Side-chain preferences of a nanobody designed against a HalOD1 protein

The target was the HalOD1 output domain-containing protein from Natrinema, with the sequence: MSKRVGPIEFDVETNTYRIRYDPQTISPSVAVISALEEITASDATDLPPLYGAIDPQGLDRLVRTTRYDAGARDIRISFQYQQWSISVFSAGRIEIQATDRPE

The starting nanobody was: QVQLVESGGGSVQAGGSLRLSCAASGSISNIILMGWFRQAPGKEREGVAALDVRYDTAYYADSVKGRFTVSLDNAKNTVYLQMNSLKPEDTALYYCAAMTYDPETRPSIFIFAYWGQGTQVTVSA

Here is the predicted structure of the unmutated complex.
């Protein structure tokens, strides 16, 4: 099975997973779920629906619109998915915050 | 429950080496990452290194890259931190920690939930 997202990197100083994907190959909403599957070793069907946290079509449209706009900066779109803090960057990056909060 | 036991701390002169060990036991199948953290007196705890135990992939803080190496012995469920070219600035209490994910009990939380007691590393000039 071919890899849908790029290598997952973990930043120990910020407790942050960093993932790259190709927006021409997969949508940001799919890339988020694929990254979480890899991080957690879970199937997508075992994860809560993304729609409960953010409209997947809305996320995908925002990233696509930002990438199309010539001269646009690398824009961050951030949301909470369960207790994960997720940021999607218009340049094809995803950050997922691992928390060290107790409990 | 996961139990973590560190060992291998001690005192060395600058330029020396130490190897820390972190033996994991209990419900270890849910571990995603094994991490090493350190805390010097009067400073915040900081991440030093982490190992993705499924893919044997290591990550390092910039301050230790090229000097520290993390590795895994799957047969012993033990993670090692090889510390070379030690500096006085590396003096700290070193902790092993585990990040787990269990979809049945805590499906939405990414935390280092399990911690060892710490092992002291002292590097003299």
């Amino acid at each position: 099975m071919s890899k849908r997202v790029g290598p997952i990197e973990f930043d120990v100083e910020t407790n942050t997973y960093r993932i790259r994907y190709d927006p021409q190959t997969i949508s940001p909403s799919v890339a988020v779920i694929s990254a979480l599957e890899e991080i957690t070793a879970s199937d997508a069907t075992d994860l809560p629906p993304l729609y409960g946290a953010i409209d997947p079509q809305g996320l995908d449209r925002l990233v696509r619109t930002t990438r199309y706009d010539a001269g646009a900066r690398d824009i961050r779109i951030s949301f909470q998915y369960q207790q994960w803090s997720i940021s999607v960057f218009s340049a094809g990056r995803i950050e997922i915050q691992a928390t060290d909060r107790p409990e | 429950q996961v139990q973590l036991v560190e060992s291998g701390g001690g005192s060395v002169q600058a330029g020396g080496s130490l190897r820390l060990s972190c033996a994991a036991s209990g419900s270890i199948s849910n571990i995603i990452l094994m991490g090493w953290f350190r805390q010097a007196p009067g400073k915040e705890r900081e991440g030093v290194a982490a190992l993705d135990v499924r893919y044997d992939t290591a990550y390092y803080a910039d301050s230790v890259k090229g000097r520290f190496t993390v590795s895994l012995d799957n047969a012993k469920n033990t993670v090692y931190l090889q510390m070379n070219s030690l500096k006085p600035e590396d003096t700290a209490l070193y902790y092993c920690a585990a990040m787990t994910y269990d979809p049945e009990t805590r499906p939405s939380i990414f935390i280092f939930a399990y911690w060892g007691q710490g092992t002291q590393v002292t590097v003299s000039a």

All structures and effects on binding described here were predicted computationally rather than measured.

The first variant introduced Y101V+I111T into the nanobody's CDR3, where Y101 rested against target T40 and W84, and I111 against target T99 and D100. Predicted affinity was essentially unchanged, and the starting design was kept. V101 retained only the T40 contact and T111 merely grazed the target, so smaller side chains seemed tolerable in this version of the loop.

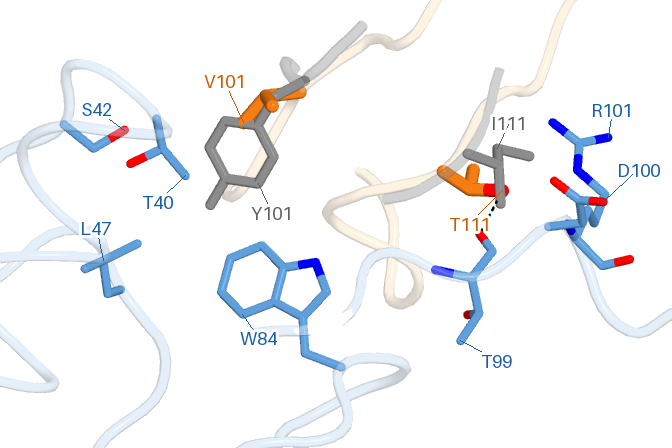
Y101V+I111T near target T40, W84, T99 and D100, with old side chains gray, new ones orange and target residues blue. Only one of the repeated predictions is pictured each time, with dashes for its possible hydrogen bonds; the description keeps to bonds found in a majority of the models.

I111V+F112L altered the same isoleucine together with F112, which lay against target F10. Computed binding went down sharply. No reliable complex was predicted, leaving the loss of an aromatic partner for F10 as a possible but unconfirmed cause.

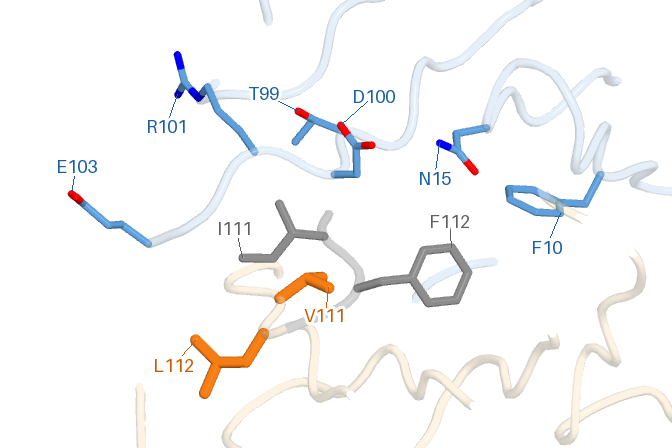
I111V+F112L overlaid on the earlier pose, near target F10, T99 and D100.

In CDR2, A50V+R54Y replaced an alanine touching target F10 and an arginine that contacted target A41 and hydrogen-bonded to the backbone of E38 and I39. The pair was computed to be strongly unfavorable. The nanobody could not be placed with confidence; valine may have crowded F10, or tyrosine may have failed to replace the arginine's hydrogen bonds.

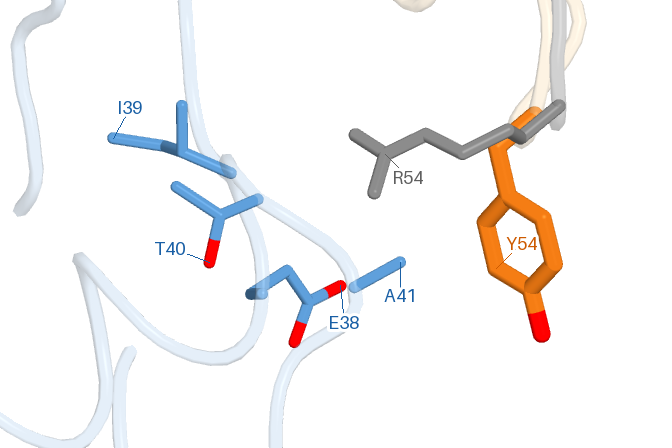
R54Y overlaid on the earlier pose, beside target E38 to A41.

M99I+S108N changed a methionine lying against target F10 and Y17 and a serine at the edge of target Q83 and W84. Predicted affinity fell steeply. With no dependable pose, contacts could not explain the result, although branched isoleucine may fit between aromatic rings less readily than flexible methionine.

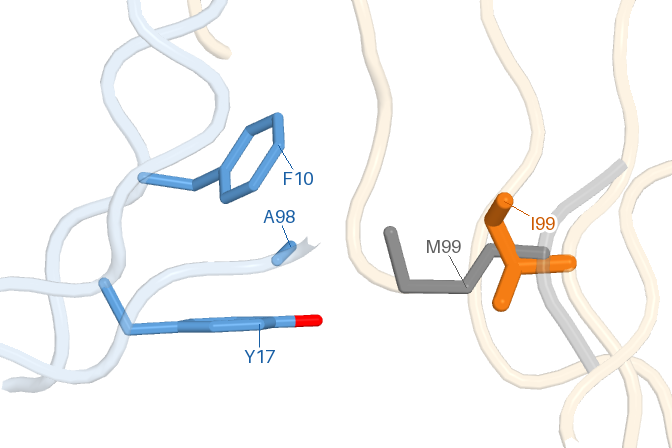
M99I overlaid on the earlier pose, near target F10, Y17 and A98.

I109K+F112W, also made on the starting design, changed residues in contact with target Q83 and F10, respectively. Predicted affinity rose, and this became the best design so far. W112 kept the F10 contact and hydrogen-bonded to target N15, K109 only brushed target Q83 and T99, and nanobody Y55 gained a hydrogen bond to target E38. Tryptophan offers both an aromatic face and a hydrogen-bond donor, which plausibly suited this site, though its effect was not separated from the lysine's.

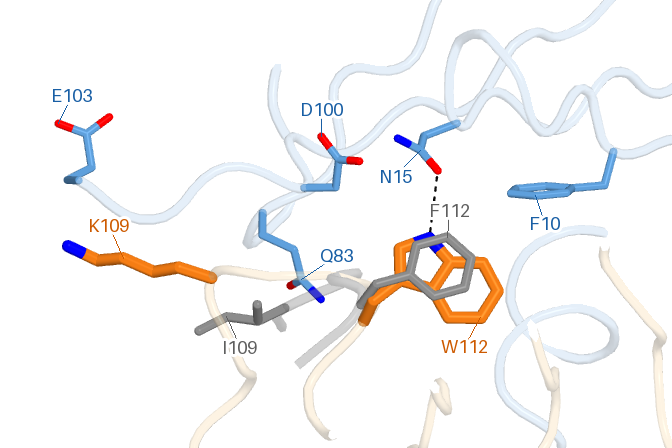
I109K+F112W with target F10, N15 and Q83.

On this new background, L33A+F110I changed a CDR1 leucine touching target F10 and a phenylalanine that now lay along target D100, R101 and P102, having left its original site among Y17, I39, T40, W84 and A98. The mutations were predicted to be very harmful. No trustworthy pose emerged, but shortening L33 may have left F10 poorly covered.

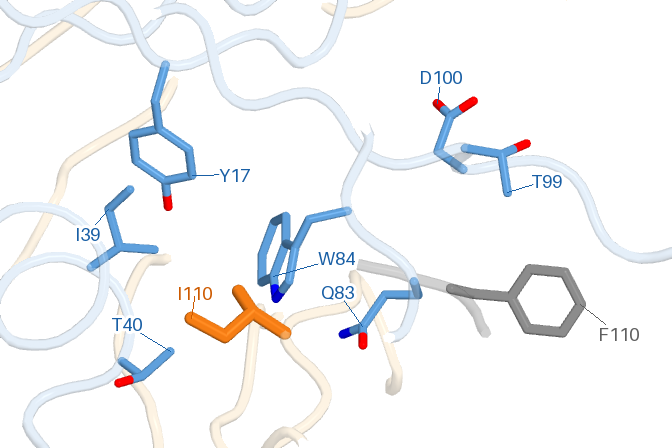
F110I overlaid on the earlier pose, with target Y17, I39, W84 and D100.

S108L+F110L changed that phenylalanine again, along with a serine that scarcely reached target Q83. Predicted affinity increased greatly, and both mutations joined I109K+F112W in the best design so far. L110 sat among target Y17, I39, W84 and A98, its backbone hydrogen-bonded to T99. L108 covered target P48, Q82 and W84, its backbone bonded to Q82 and Q83, and nanobody P107 settled against those glutamines. Together, the leucines probably anchored the loop around W84 and brought its main chain close enough to pair with the target.

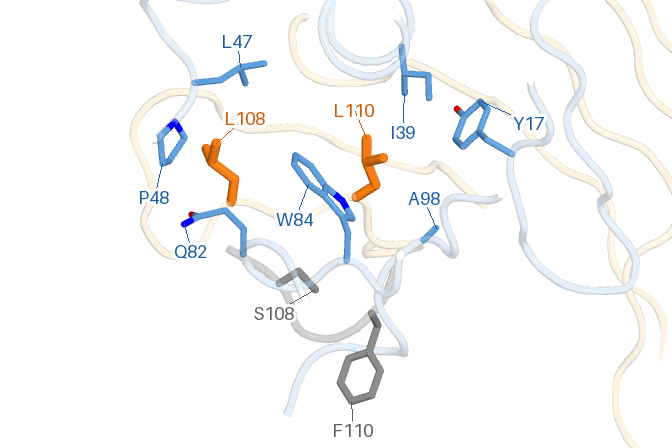
S108L+F110L near target Y17, I39, P48, Q82 and W84, with the old binder overlaid on the new pose.

I32L+P107Y was built on that design, in which I32 lightly touched target Y17 and I39 and P107 met target Q82 and Q83. Computed binding went down markedly. L32 remained peripheral, Y107 found no stable partner, and nanobody L108 lost its hydrogen bonds to both glutamines. The rigid proline may have held the neighboring backbone in position.

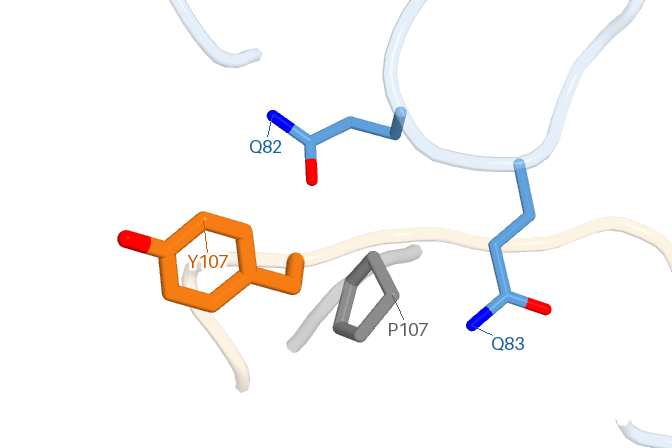
P107Y beside target Q82 and Q83.

I32V+L108H paired the same peripheral position with the leucine covering target P48, Q82 and W84. A large decrease in predicted affinity followed. V32 and H108 only skimmed target Y17 and Q83, respectively, and nanobody L110 lost its packing against target Y17 and A98. The more polar histidine probably suited the surface around W84 poorly, loosening the adjacent anchor too.

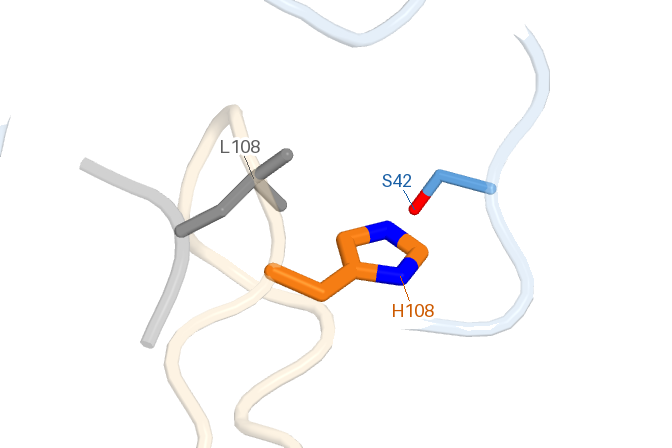
L108H near target S42, with the old binder overlaid on the new pose.

Y101L+I111S replaced the tyrosine on target T40 and W84 and the isoleucine that now spanned target T99 to P102. Predicted affinity fell, though less steeply than in the preceding variant. L101 kept both partners, but S111 hardly reached T99 and nanobody L110 lost target I39. Reduced nonpolar contact seemed to outweigh a new hydrogen bond from nanobody R106 to the backbone of target D46.

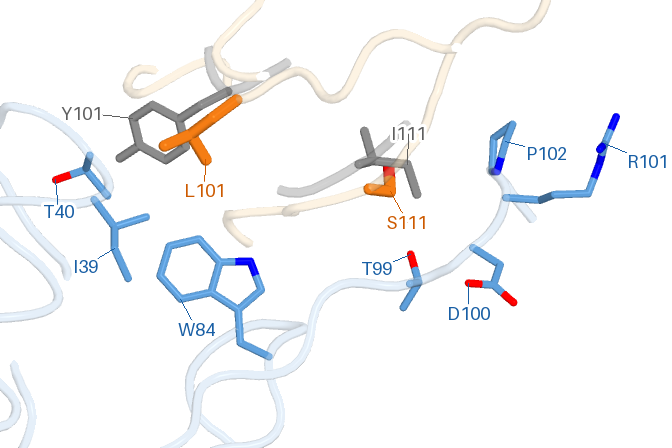
Y101L+I111S with target T40, W84 and T99 to P102.

A50S+Y101G added a hydroxyl beside target F10 and removed the side chain lying on target T40 and W84. This was computed to be highly unfavorable. S50 hydrogen-bonded to the F10 backbone, G101 made no lasting contact, and the pose shifted, with nanobody Y59 trading target I8 and E9 for D11. The new polar contacts apparently did not make up for the lost packing.

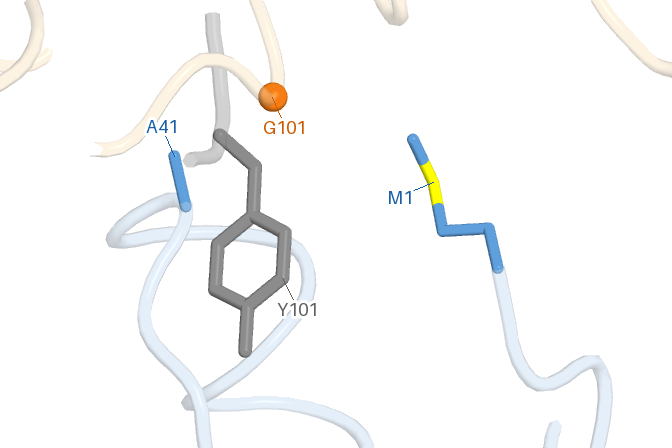
Y101G near target M1 and A41, with the old binder overlaid on the new pose.

L33V+I111S shortened the side chains contacting target F10 and target T99 to P102, respectively. Predicted affinity decreased substantially. V33 left F10 for a glancing contact with target Y17, and S111 only brushed D100. Both variants carrying I111S had fared poorly, and the larger loss here suggested that the reach of L33 also mattered.

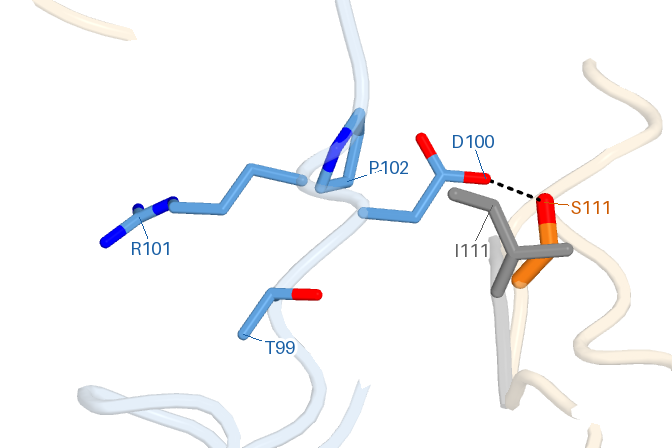
I111S beside target T99 to P102.

I32A+I111H changed the isoleucine near target Y17 and I39 and the one lying along target T99 to P102. The combination was predicted to be severely harmful. A32 had no persistent contact and H111 just reached D100, while nanobody M99 and Y101 lost target F10 and W84, respectively. The disturbance thus appeared to spread through CDR3.

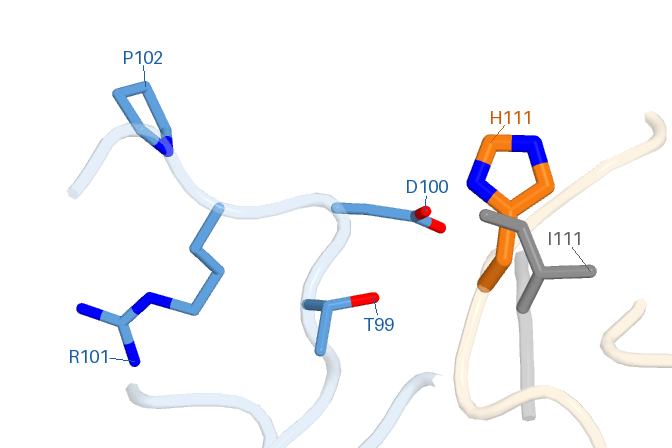
I111H beside target T99 to P102.

In Y59I+L110Q, the original tyrosine hydrogen-bonded to the backbone of target I8 and lay over E9 and F10, while the leucine filled the pocket of target Y17, I39, W84 and A98. Computed binding went far down. No reliable pose was obtained, but isoleucine lacks the tyrosine's hydroxyl and glutamine would bring an amide into a largely nonpolar site, so either could have contributed.

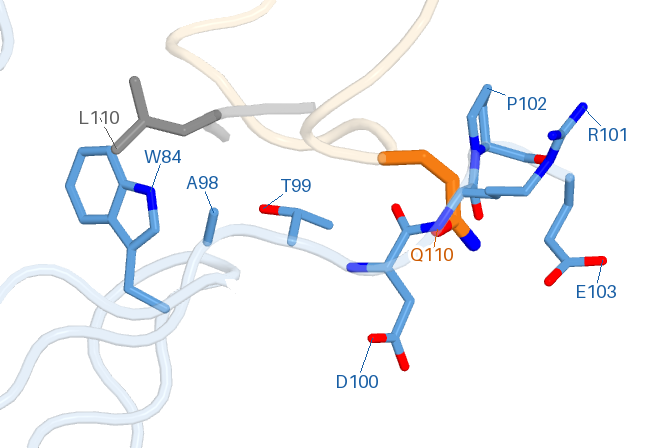
L110Q overlaid on the earlier pose, near target W84, A98 and T99.

Y55L+M99Y exchanged a tyrosine now only loosely touching target E38 and the methionine against target F10. Predicted affinity fell sharply. L55 stayed marginal, Y99 left F10 for faint contacts with target N15, Y17 and A98, and nanobody Y101 lost target W84. As with M99I, a less adaptable side chain may have fitted the methionine's space poorly.

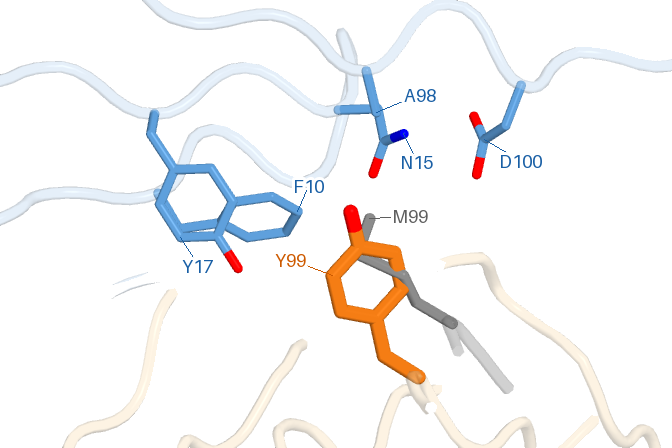
M99Y among target F10, N15, Y17 and A98.

Y101L+L110T altered the tyrosine on target T40 and W84 and the leucine in the adjoining pocket. It was computed to be strongly unfavorable. L101 retained only T40, T110 made slight contact with the pocket walls, and nanobody P107 moved onto target L47, P48 and W84. Threonine was probably too short and polar to anchor the loop.

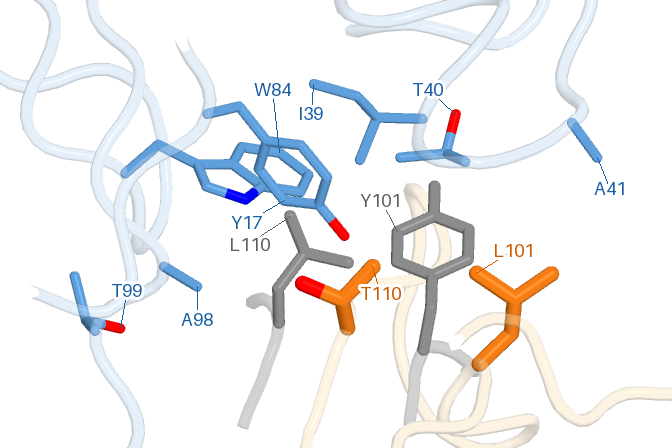
Y101L+L110T with target Y17, I39, T40, W84 and A98.

A50P+L110R replaced the alanine next to target F10 and the same pocket leucine. Predicted affinity decreased greatly. In a shifted pose, P50 met target V12, R110 lay outside the pocket near target D100, and nanobody A61 and D62 lost target E13. The cost of burying a charge, or strain from proline in a strand, could have driven the rearrangement.

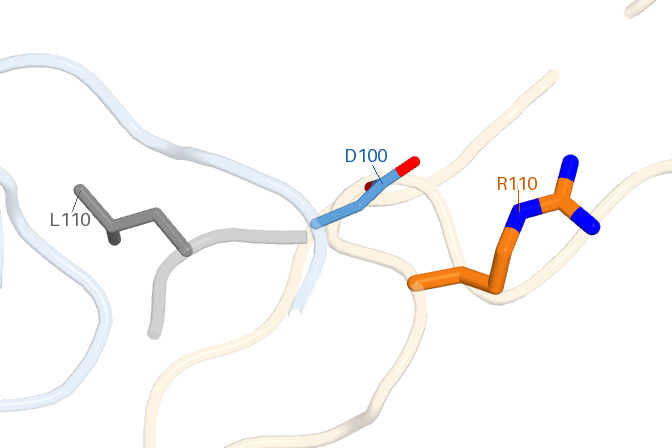
L110R near target D100, with the old binder overlaid on the new pose.

Y55E+Y101L changed the tyrosine bordering target E38 and the one resting on target T40 and W84. Computed binding went down steeply. E55 made no consistent contact, L101 lost W84, and nanobody L108 lost its hydrogen bonds to target Q82 and Q83. Repulsion between E55 and E38 may have compounded the loss of the ring at position 101.

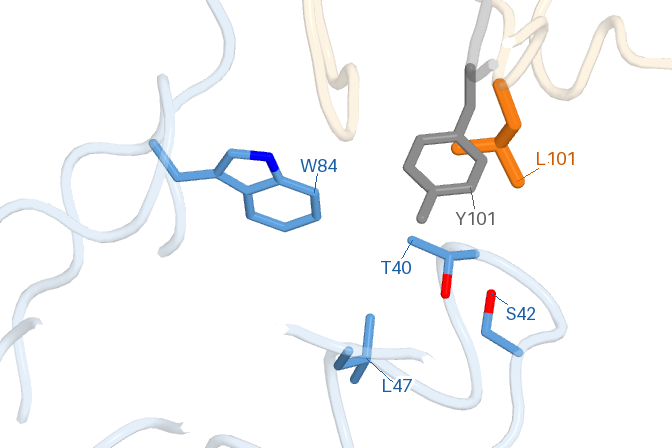
Y101L near target T40, S42, L47 and W84.

P107G+L108I changed the proline against target Q82 and Q83 and the leucine whose backbone bonded to them. The pair was predicted to be very harmful. I108 still contacted target P48 and W84 and added L47, but the hydrogen bonds were gone and G107 only grazed Q82. Hydrophobicity alone therefore seemed insufficient without a suitable backbone shape.

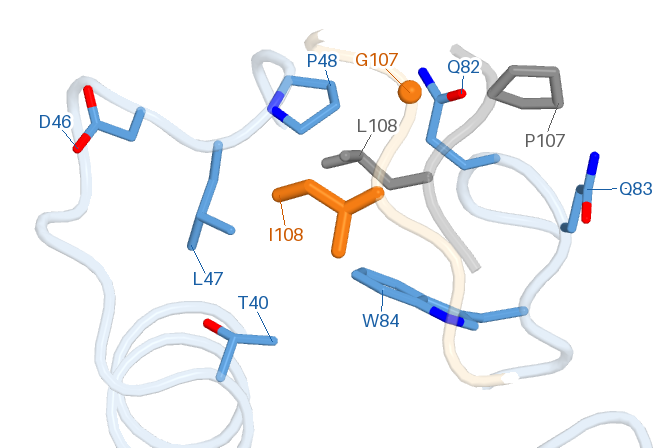
P107G+L108I with target L47, P48, Q82, Q83 and W84.

The best design overall carried S108L+I109K+F110L+F112W, with a confidently modelled interface and predicted binding far above that of the start. Its sequence was: QVQLVESGGGSVQAGGSLRLSCAASGSISNIILMGWFRQAPGKEREGVAALDVRYDTAYYADSVKGRFTVSLDNAKNTVYLQMNSLKPEDTALYYCAAMTYDPETRPLKLIWAYWGQGTQVTVSA

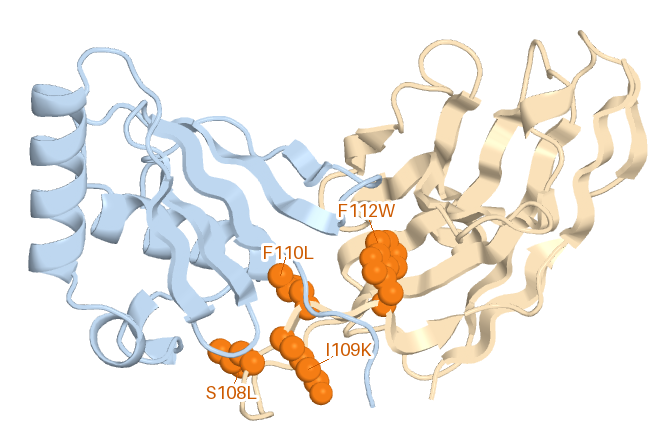
The final complex, with the target pale blue, the nanobody pale orange and side chains differing from the start as orange spheres.

The predictions favored a binder that covered two aromatic sites on the target. Target F10 was enclosed by nanobody L33, a small A50, a flexible M99 and the aromatic Y59 and W112, which also hydrogen-bonded to the target I8 backbone and N15, respectively. Around target W84, the preferred arrangement was leucine at both 108 and 110, with P107 beside them and the loop backbone bonded to target Q82, Q83 and T99. Nanobody Y101 and I111 extended this packing, although smaller replacements had been tolerated in the starting loop, and R54 bonded to the backbone of target I39.

The predictions disfavored variants with polar or charged residues at nanobody positions 108 and 110, with P107 replaced, or with shortened or differently branched side chains around target F10. Once the leucines were present, they also disfavored those with smaller residues at 101 or polar ones at 111. Because mutations always came in pairs, these single-position preferences remain inferences, but together they pointed to closely fitting nonpolar side chains that leave the CDR3 backbone able to hydrogen-bond with the target.